The target is an aspartyl-phosphate phosphatase Spo0E family protein from Rossellomorea.

Target sequence: MITTRDTASEKVILHKISIKQKTMLRIGARYGLNDYRTVRISQELDKLITKYQELNIIKSAECPQR

Starting antibody Fv, numbered sequentially along each chain: VH: QVQLQQSGAELVRPGASVTLSCKASGYTFTSGLMHWVKQTPVHGLEWIGTIIPSSGKAAYNQKFKGKAILTAGKSSSTAYMELRSLTSEDSAVYYCTGGYLLVEYWGQGTLVTVSA VL: DVVMTQTPLSLPVSLGDQASISCRSSQSLVINNVLMFLHWYLQKPGQSPNLLIYKATNRFSGVPDRFSGSGSGTDFTLKISRVEAEDLGVYFCSQTLHIPYTFGGGTKLEIK

This is the structural model for those sequences.
Amino acid sequence: MITTRDTASEKVILHKISIKQKTMLRIGARYGLNDYRTVRISQELDKLITKYQELNIIKSAECPQR
Amino acid sequence: QVQLQQSGAELVRPGASVTLSCKASGYTFTSGLMHWVKQTPVHGLEWIGTIIPSSGKAAYNQKFKGKAILTAGKSSSTAYMELRSLTSEDSAVYYCTGGYLLVEYWGQGTLVTVSA
Amino acid sequence: DVVMTQTPLSLPVSLGDQASISCRSSQSLVINNVLMFLHWYLQKPGQSPNLLIYKATNRFSGVPDRFSGSGSGTDFTLKISRVEAEDLGVYFCSQTLHIPYTFGGGTKLEIK
């Protein structure tokens, strides 16, 4: 069972991921994929993706057993 | 260098319980996730469950609820899996896997053999 | 549960050949149109699985550039441009979007 709060948190995280991806693509196109700025943004994106996966685990753990 | 060091092989009798351990080093244990995976020739690789070391919350594959119990020691950077009420169906190699990218590092595996 | 179907089950090759392994999922593994929760592993004989490709297309650290991943939605492909002896073993795909997380049945890469 997914709560309304968990759904709102999921949407916020996905929105942040979308913004970070657009930034990474713009910076990558300007400076290259190996540039330190592009690498930093990619690492920040990976952290957001990990938070998204943590949310999914939490939602699964809080779902009542049948 | 990242390592997931698992506890040694177990030879156990049916009905017993066993606890497997997985010690993480080379990364921040509490910033990642830890998964447990069963491998048998018949069923291949099966996800048992995942624990979030920072909170102690775990989620399980329904197939393994009641069979496996996942815990973590934050100060020791060690994940644990208890396997309960062992049967021959529990004979397998068990892996811990995890890291910052969710599944990037694997332990060496722990062989559990359940034999009368 | 999301079913992960790999083809072929066995892939005999000669050294230097290109190899291609397919993984199809019963549900989409994509969110935000670009995030793909599909990963590729190699399990060499006597070893644990090792990550090759994460998020469908990203080579993990230390993985040779002869390995590449592609695909989207429910259809994903791992390619090896020039097979070497060290590439032998069983290749698995996995998905980490839908709980329970699931693995493909494996593709054994072996020399003819």
């Amino acid at each position: 069972m997914i709560t309304t709060r968990d759904t709102a948190s999921e949407k916020v995280i996905l929105h942040k991921i979308s913004i970070k991806q657009k930034t990474m693509l713009r910076i990558g196109a300007r400076y290259g994929l190996n540039d330190y700025r592009t690498v930093r943004i990619s690492q920040e994106l990976d952290k957001l993706i990990t938070k998204y996966q943590e949310l999914n685990i939490i939602k699964s753990a809080e779902c009542p057993q049948r | 260098q990242v390592q997931l060091q698992q506890s040694g092989a177990e030879l156990v009798r049916p009905g017993a319980s066993v606890t497997l351990s997985c010690k993480a080093s080379g990364y921040t244990f509490t910033s990642g996730l830890m998964h447990w995976v069963k491998q048998t020739p018949v069923h291949g690789l099966e996800w048992i469950g995942t624990i979030i070391p920072s909170s102690g919350k775990a989620a399980y594959n329904q197939k393994f609820k009641g069979k496996a119990i996942l815990t973590a020691g934050k100060s020791s950077s060690t994940a644990y899996m208890e396997l309960r009420s062992l049967t021959s169906e529990d004979s397998a190699v068990y892996y811990c896997t995890g890291g910052y990218l969710l599944v990037e590092y694997w332990g060496q595996g722990t062989l559990v053999t359940v034999s009368a | 549960d999301v079913v992960m179907t790999q083809t072929p089950l066995s892939l005999p090759v000669s050294l230097g050949d290109q190899a291609s392994i397919s993984c199809r999922s019963s549900q989409s593994l994509v969110i935000n149109n670009v995030l793909m929760f599909l990963h590729w592993y190699l399990q060499k004989p006597g070893q644990s699985p090792n990550l090759l490709i994460y998020k469908a297309t990203n080579r993990f650290s230390g993985v040779p550039d002869r390995f590449s991943g592609s695909g989207s939605g429910t259809d994903f492909t791992l390619k090896i441009s020039r097979v070497e002896a060290e590439d032998l073993g069983v290749y698995f795909c996995s998905q980490t979007l839908h709980i329970p997380y699931t693995f493909g049945g494996g593709t054994k890469l072996e020399i003819k």

All structures and binding changes here are computed predictions, not measurements.

Problem: Identify the impact of light L97F on binding.

Solution: Predicted binding decreases. This CDR-L3 leucine only grazes target Y52 and N56. The phenylalanine cannot be placed reliably, so contacts leave the loss unexplained.

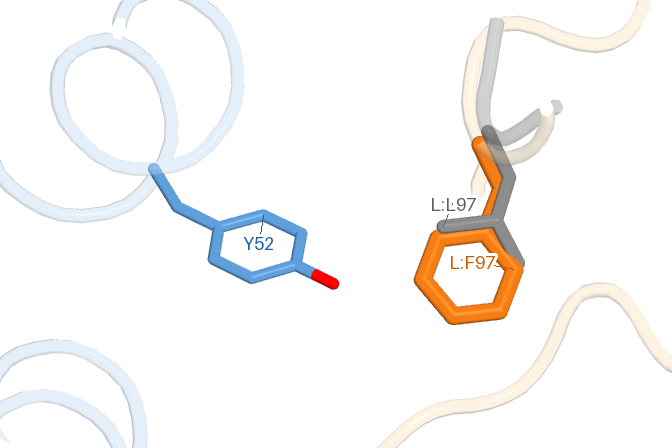
Light L97F near target Y52, with the old side chain gray, the new one orange and target residues blue. Each close-up shows one of several predicted models, with close polar atoms joined by dashes; the discussion ignores those that don't recur across predictions.

Problem: Rank heavy Y100F against the parent, the best design so far.

Solution: They look equivalent in the model. This CDR-H3 residue hydrogen-bonds to target T50 through its backbone either way, so the hydroxyl seems dispensable.

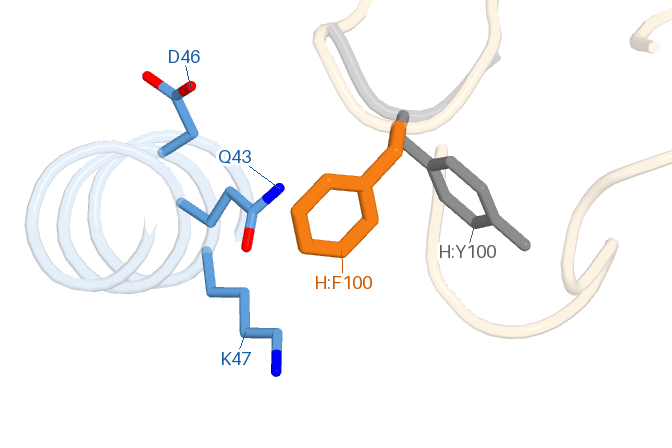
Heavy Y100F with target Q43, D46 and K47.

Problem: True or false: heavy Y100G with heavy L101V costs binding.

Solution: False; predicted binding improves, and this variant becomes the parent. In CDR-H3, glycine gives up the bond to target T50, while valine keeps target D46 and adds K47. Heavy L102 leaves target Q53. Smaller residues may let the loop settle differently, but neither substitution is tested alone.

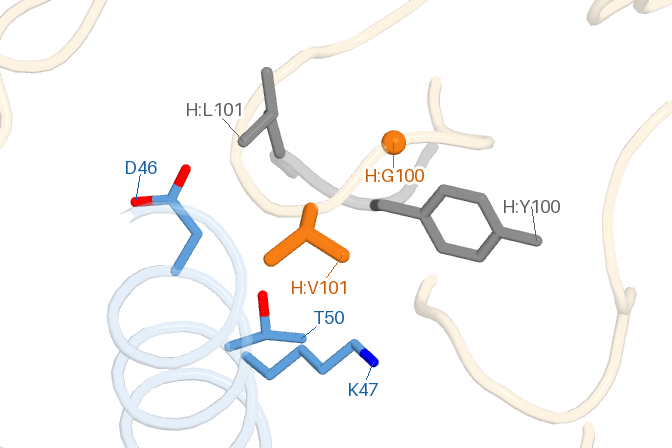
Heavy Y100G and L101V with target D46, K47 and T50.

Problem: Is the variant with heavy V103M, light T96S and light I99L a stronger binder?

Solution: No, it is predicted to be much weaker. Heavy 103, in CDR-H3, makes no lasting contact either way. In CDR-L3, serine loses the backbone bond to target Q53, and leucine holds target I57 but drops N56 and S60. Heavy L33 and V101 also lose target E54 and D46, respectively. This round cannot apportion blame.

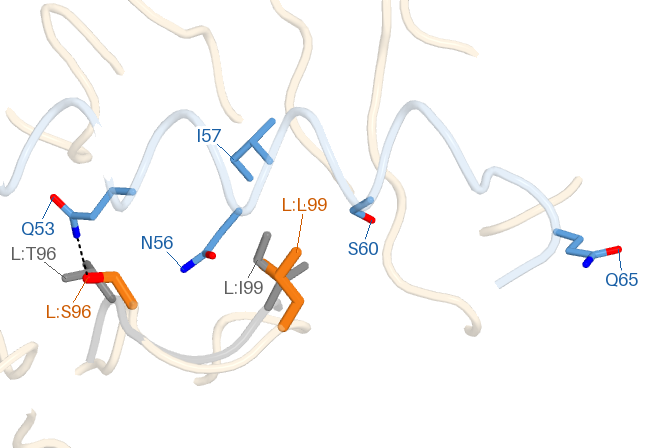
Light T96S and I99L with target Q53, N56, I57 and S60.

Problem: How does light I31L fare against the parent?

Solution: About equally, by prediction. Both isomers lie against target L14 and Y52, suggesting that this CDR-L1 site accepts either hydrophobic shape.

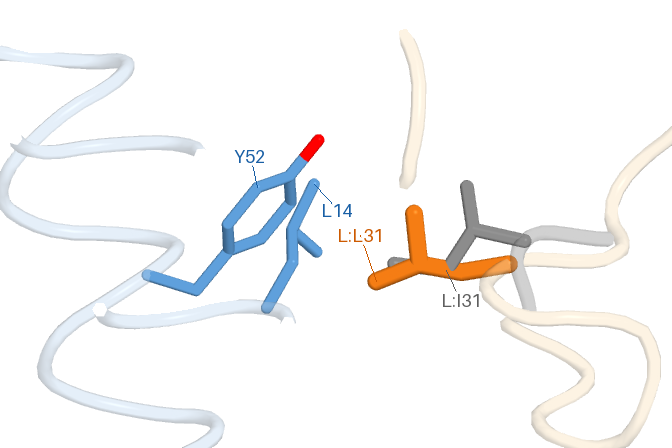
Light I31L with target L14 and Y52.

Problem: Identify the impact of light L35M with light Y101W.

Solution: Modelled binding decreases. The CDR-L1 methionine adds target I17 to I49, and the CDR-L3 tryptophan rests on target I57, which tyrosine only brushes. The added contacts do not explain the loss.

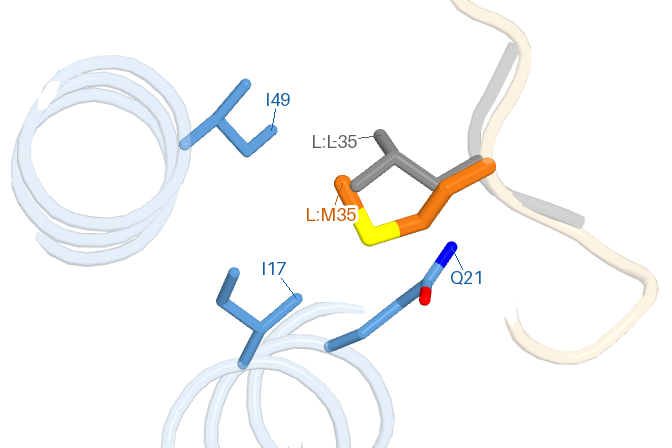
Light L35M with target I17, Q21 and I49.

Problem: Rank heavy V101I with light I99V against the parent.

Solution: The parent is predicted to bind more strongly. Heavy 101 still meets target D46 and K47, but the shorter valine at light 99 loses target N56 and I57, keeping only S60. Losing the hydrophobic I57 contact is a plausible cause, though it is not isolated.

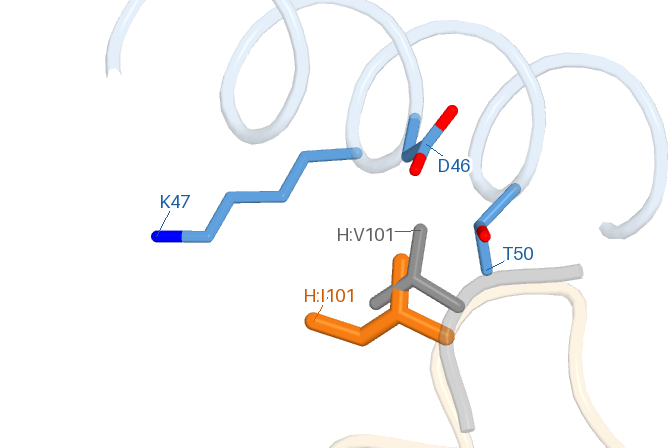
Heavy V101I with target D46, K47 and T50.

Problem: True or false: light I99L alone costs binding.

Solution: False; predicted binding is retained. Leucine lets go of target N56 and S60 but keeps I57, suggesting that those polar neighbours matter little here.

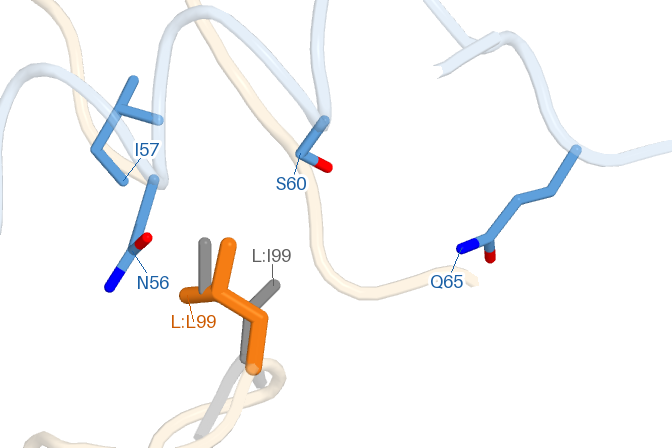
Light I99L with target N56, I57 and S60.

Problem: Is the variant with heavy L102N and light L35A stronger?

Solution: No, it is weaker in the model. The CDR-H3 asparagine trades contact with target D46 and I49 for a hydrogen bond to target T50. Alanine no longer reaches I49, and light N32 loses its bond to the target L14 backbone. Stripping both leucines from hydrophobic I49 probably costs more than the new bond repays.

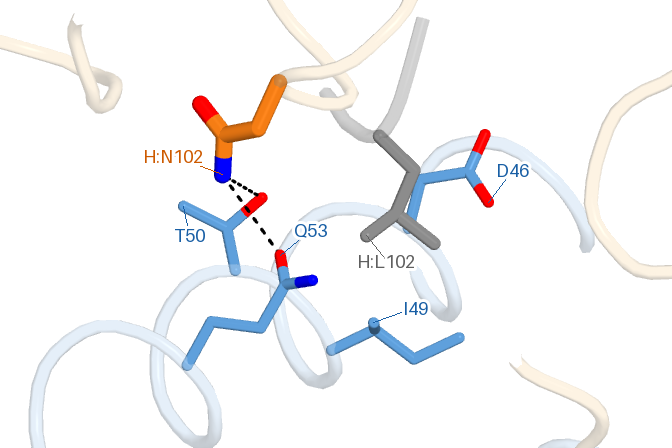
Heavy L102N with target D46, I49, T50 and Q53.

Problem: How does light I99F with light Y101G fare?

Solution: It is predicted to fare worse. Phenylalanine keeps target I57 and S60 but loses N56, and glycine removes tyrosine's slight touch on target Q53 and I57. Heavy-chain contacts also go, including the salt bridge from heavy K57 to target E62, so the reshaped CDR-L3 may shift the whole fit.

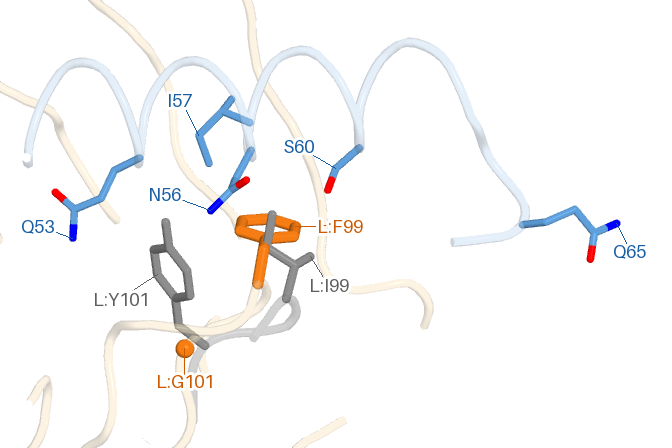
Light I99F and Y101G with target Q53, N56, I57 and S60.

Problem: Identify the impact of heavy A58P with light I99Y.

Solution: Predicted binding decreases. Heavy 58, in CDR-H2, only skims target A61 either way. Tyrosine keeps target I57 and S60 but loses N56, while heavy I52 comes off I57. Either the ring's bulk or proline's rigidity could be responsible.

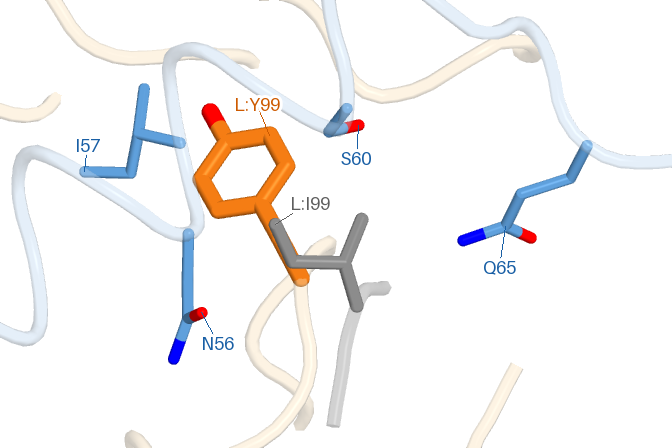
Light I99Y with target N56, I57 and S60.

Problem: Rank light T96S alone against the parent.

Solution: They look equivalent in the model. Serine preserves the backbone and side-chain hydrogen bonds to target Q53, so the methyl seems unnecessary. Since light I99L is also neutral alone, the large loss when both accompany heavy V103M points to the methionine or to the combination.

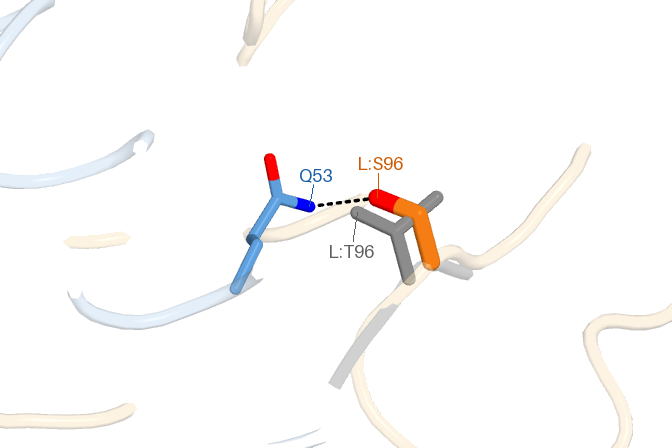
Light T96S with target Q53.

Problem: True or false: light N32L, V34T and T96S together cost binding.

Solution: False; predicted binding improves, making this the parent. In CDR-L1, leucine exchanges a bond to the target L14 backbone for hydrophobic contact with L14 and I17. Threonine hydrogen-bonds to target Q21, which valine merely grazes. Serine keeps only its side-chain bond to target Q53. As T96S is neutral alone, the CDR-L1 pair probably supplies the gain by matching nonpolar to nonpolar and polar to polar.

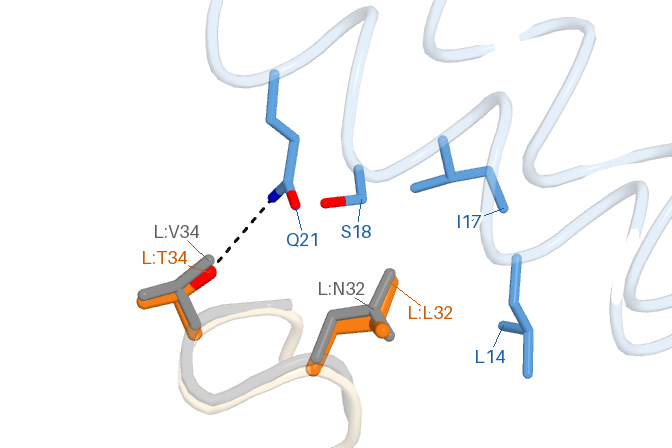
Light N32L and V34T with target L14, I17, S18 and Q21.

Problem: Is the variant with light I31T and L97F stronger?

Solution: No, it is predicted to be far weaker. Light 31 moves from target Y52 to L14, and phenylalanine settles against Y52. Light L32 loses target I17, and light T34 its bond to target Q21. L97F is unfavorable alone in an earlier parent, and the smaller, polar threonine may further unsettle CDR-L1.

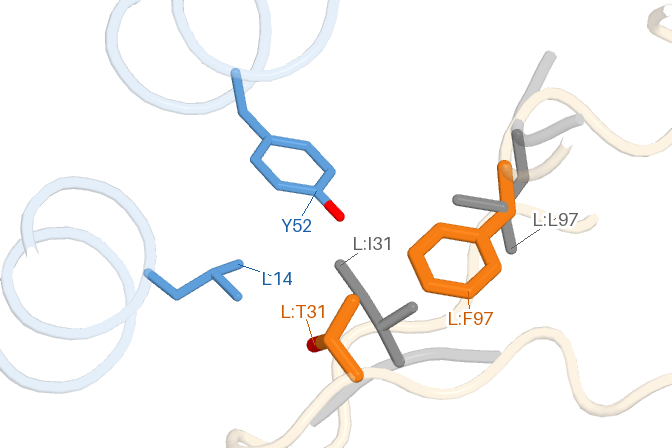
Light I31T and L97F with target L14 and Y52.

Problem: How does light L32Y with light S96L fare?

Solution: Worse, by prediction. Tyrosine keeps target L14 but exchanges I17 for S18. Leucine, lacking a hydroxyl, bonds to target Q53 only through its backbone. Either the lost hydrophobic contact or the lost side-chain bond could matter.

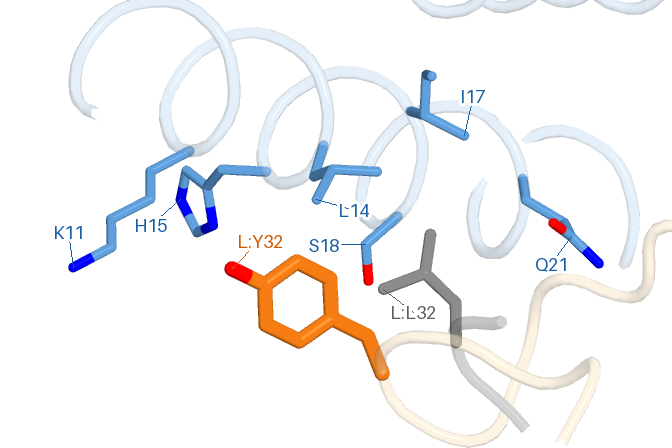
Light L32Y with target L14, I17 and S18.

Problem: Identify the impact of light I99L in the current parent.

Solution: Predicted binding is essentially unaffected. Leucine again keeps target I57 while giving up N56 and S60.

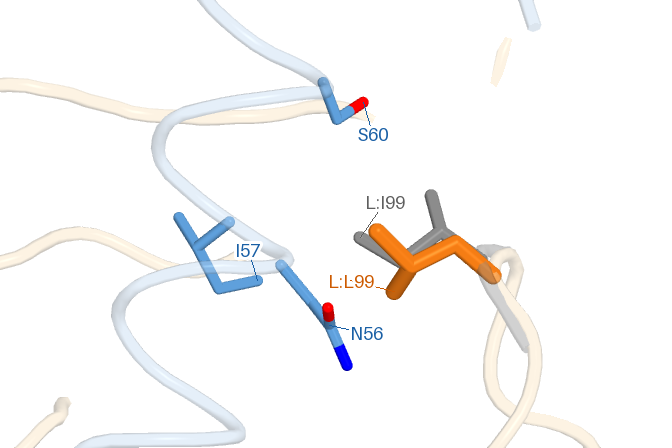
Light I99L with target N56, I57 and S60.

Problem: Rank light L35I against the parent.

Solution: The variant appears stronger in the model and becomes the parent. Both residues sit against target I49, so contacts do not explain the gain. Isoleucine's branching near the backbone may simply fit better.

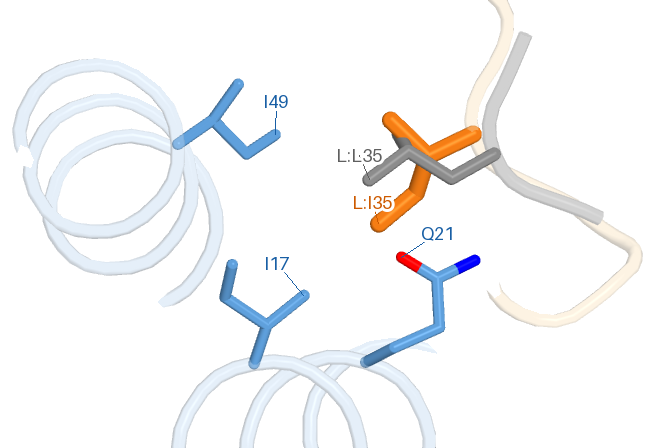
Light L35I with target I17, Q21 and I49.

Problem: True or false: heavy K57D with light Y54H and I99Y costs binding.

Solution: True; the predicted loss is large. In CDR-H2, aspartate forfeits the salt bridge to target E62, which it would tend to repel, and only brushes target I58. The framework histidine loses a faint touch on target D46. Tyrosine at light 99 makes no lasting contact, and light I35 leaves target I49. The charge reversal is a likely contributor, but is not tested alone.

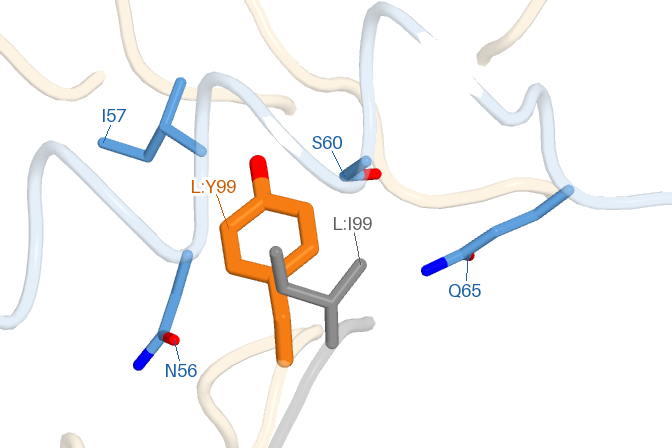
Light I99Y with target N56, I57 and S60.

The best design overall carries heavy Y100G and L101V with light N32L, V34T, L35I and T96S. It is predicted to bind far better than the start, with moderate confidence in the modelled interface.

Final sequence: VH: QVQLQQSGAELVRPGASVTLSCKASGYTFTSGLMHWVKQTPVHGLEWIGTIIPSSGKAAYNQKFKGKAILTAGKSSSTAYMELRSLTSEDSAVYYCTGGGVLVEYWGQGTLVTVSA VL: DVVMTQTPLSLPVSLGDQASISCRSSQSLVILNTIMFLHWYLQKPGQSPNLLIYKATNRFSGVPDRFSGSGSGTDFTLKISRVEAEDLGVYFCSQSLHIPYTFGGGTKLEIK

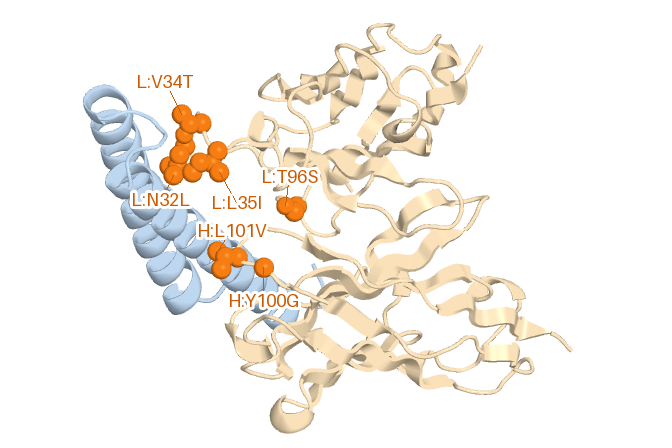
The final complex, with the target pale blue, the binder pale orange and side chains that differ from the start as orange spheres.

Against this helical target, the predictions favor medium-sized aliphatic side chains on its hydrophobic patches. Heavy L102 and light I35 cover target I49, helped by aromatic light F37. Light L32 meets target I17, and isoleucine or leucine at light 31 meets target Y52. Target I57 is surrounded by heavy T50, I52 and A59 and by light 99, where isoleucine or leucine serves. In CDR-H3, the compact pair of heavy G100 and V101 is favored, with the valine against target D46 and K47.

The favored designs also give the target's polar residues partners: serine or threonine at light 96 for Q53, and lysines at light 55 and heavy 57 for D46 and E62. Threonine at light 34 belongs to a favorable combination, though its bond to target Q21 is not evident in the final model.

The clearest substitution to avoid is light L97F. On evidence from combined substitutions only, the predictions also disfavor aromatics at light 32 and 99, uncovering target I49, removing the hydroxyl at light 96 and reversing the charge at heavy 57. Extra contacts alone do not ensure better predicted binding.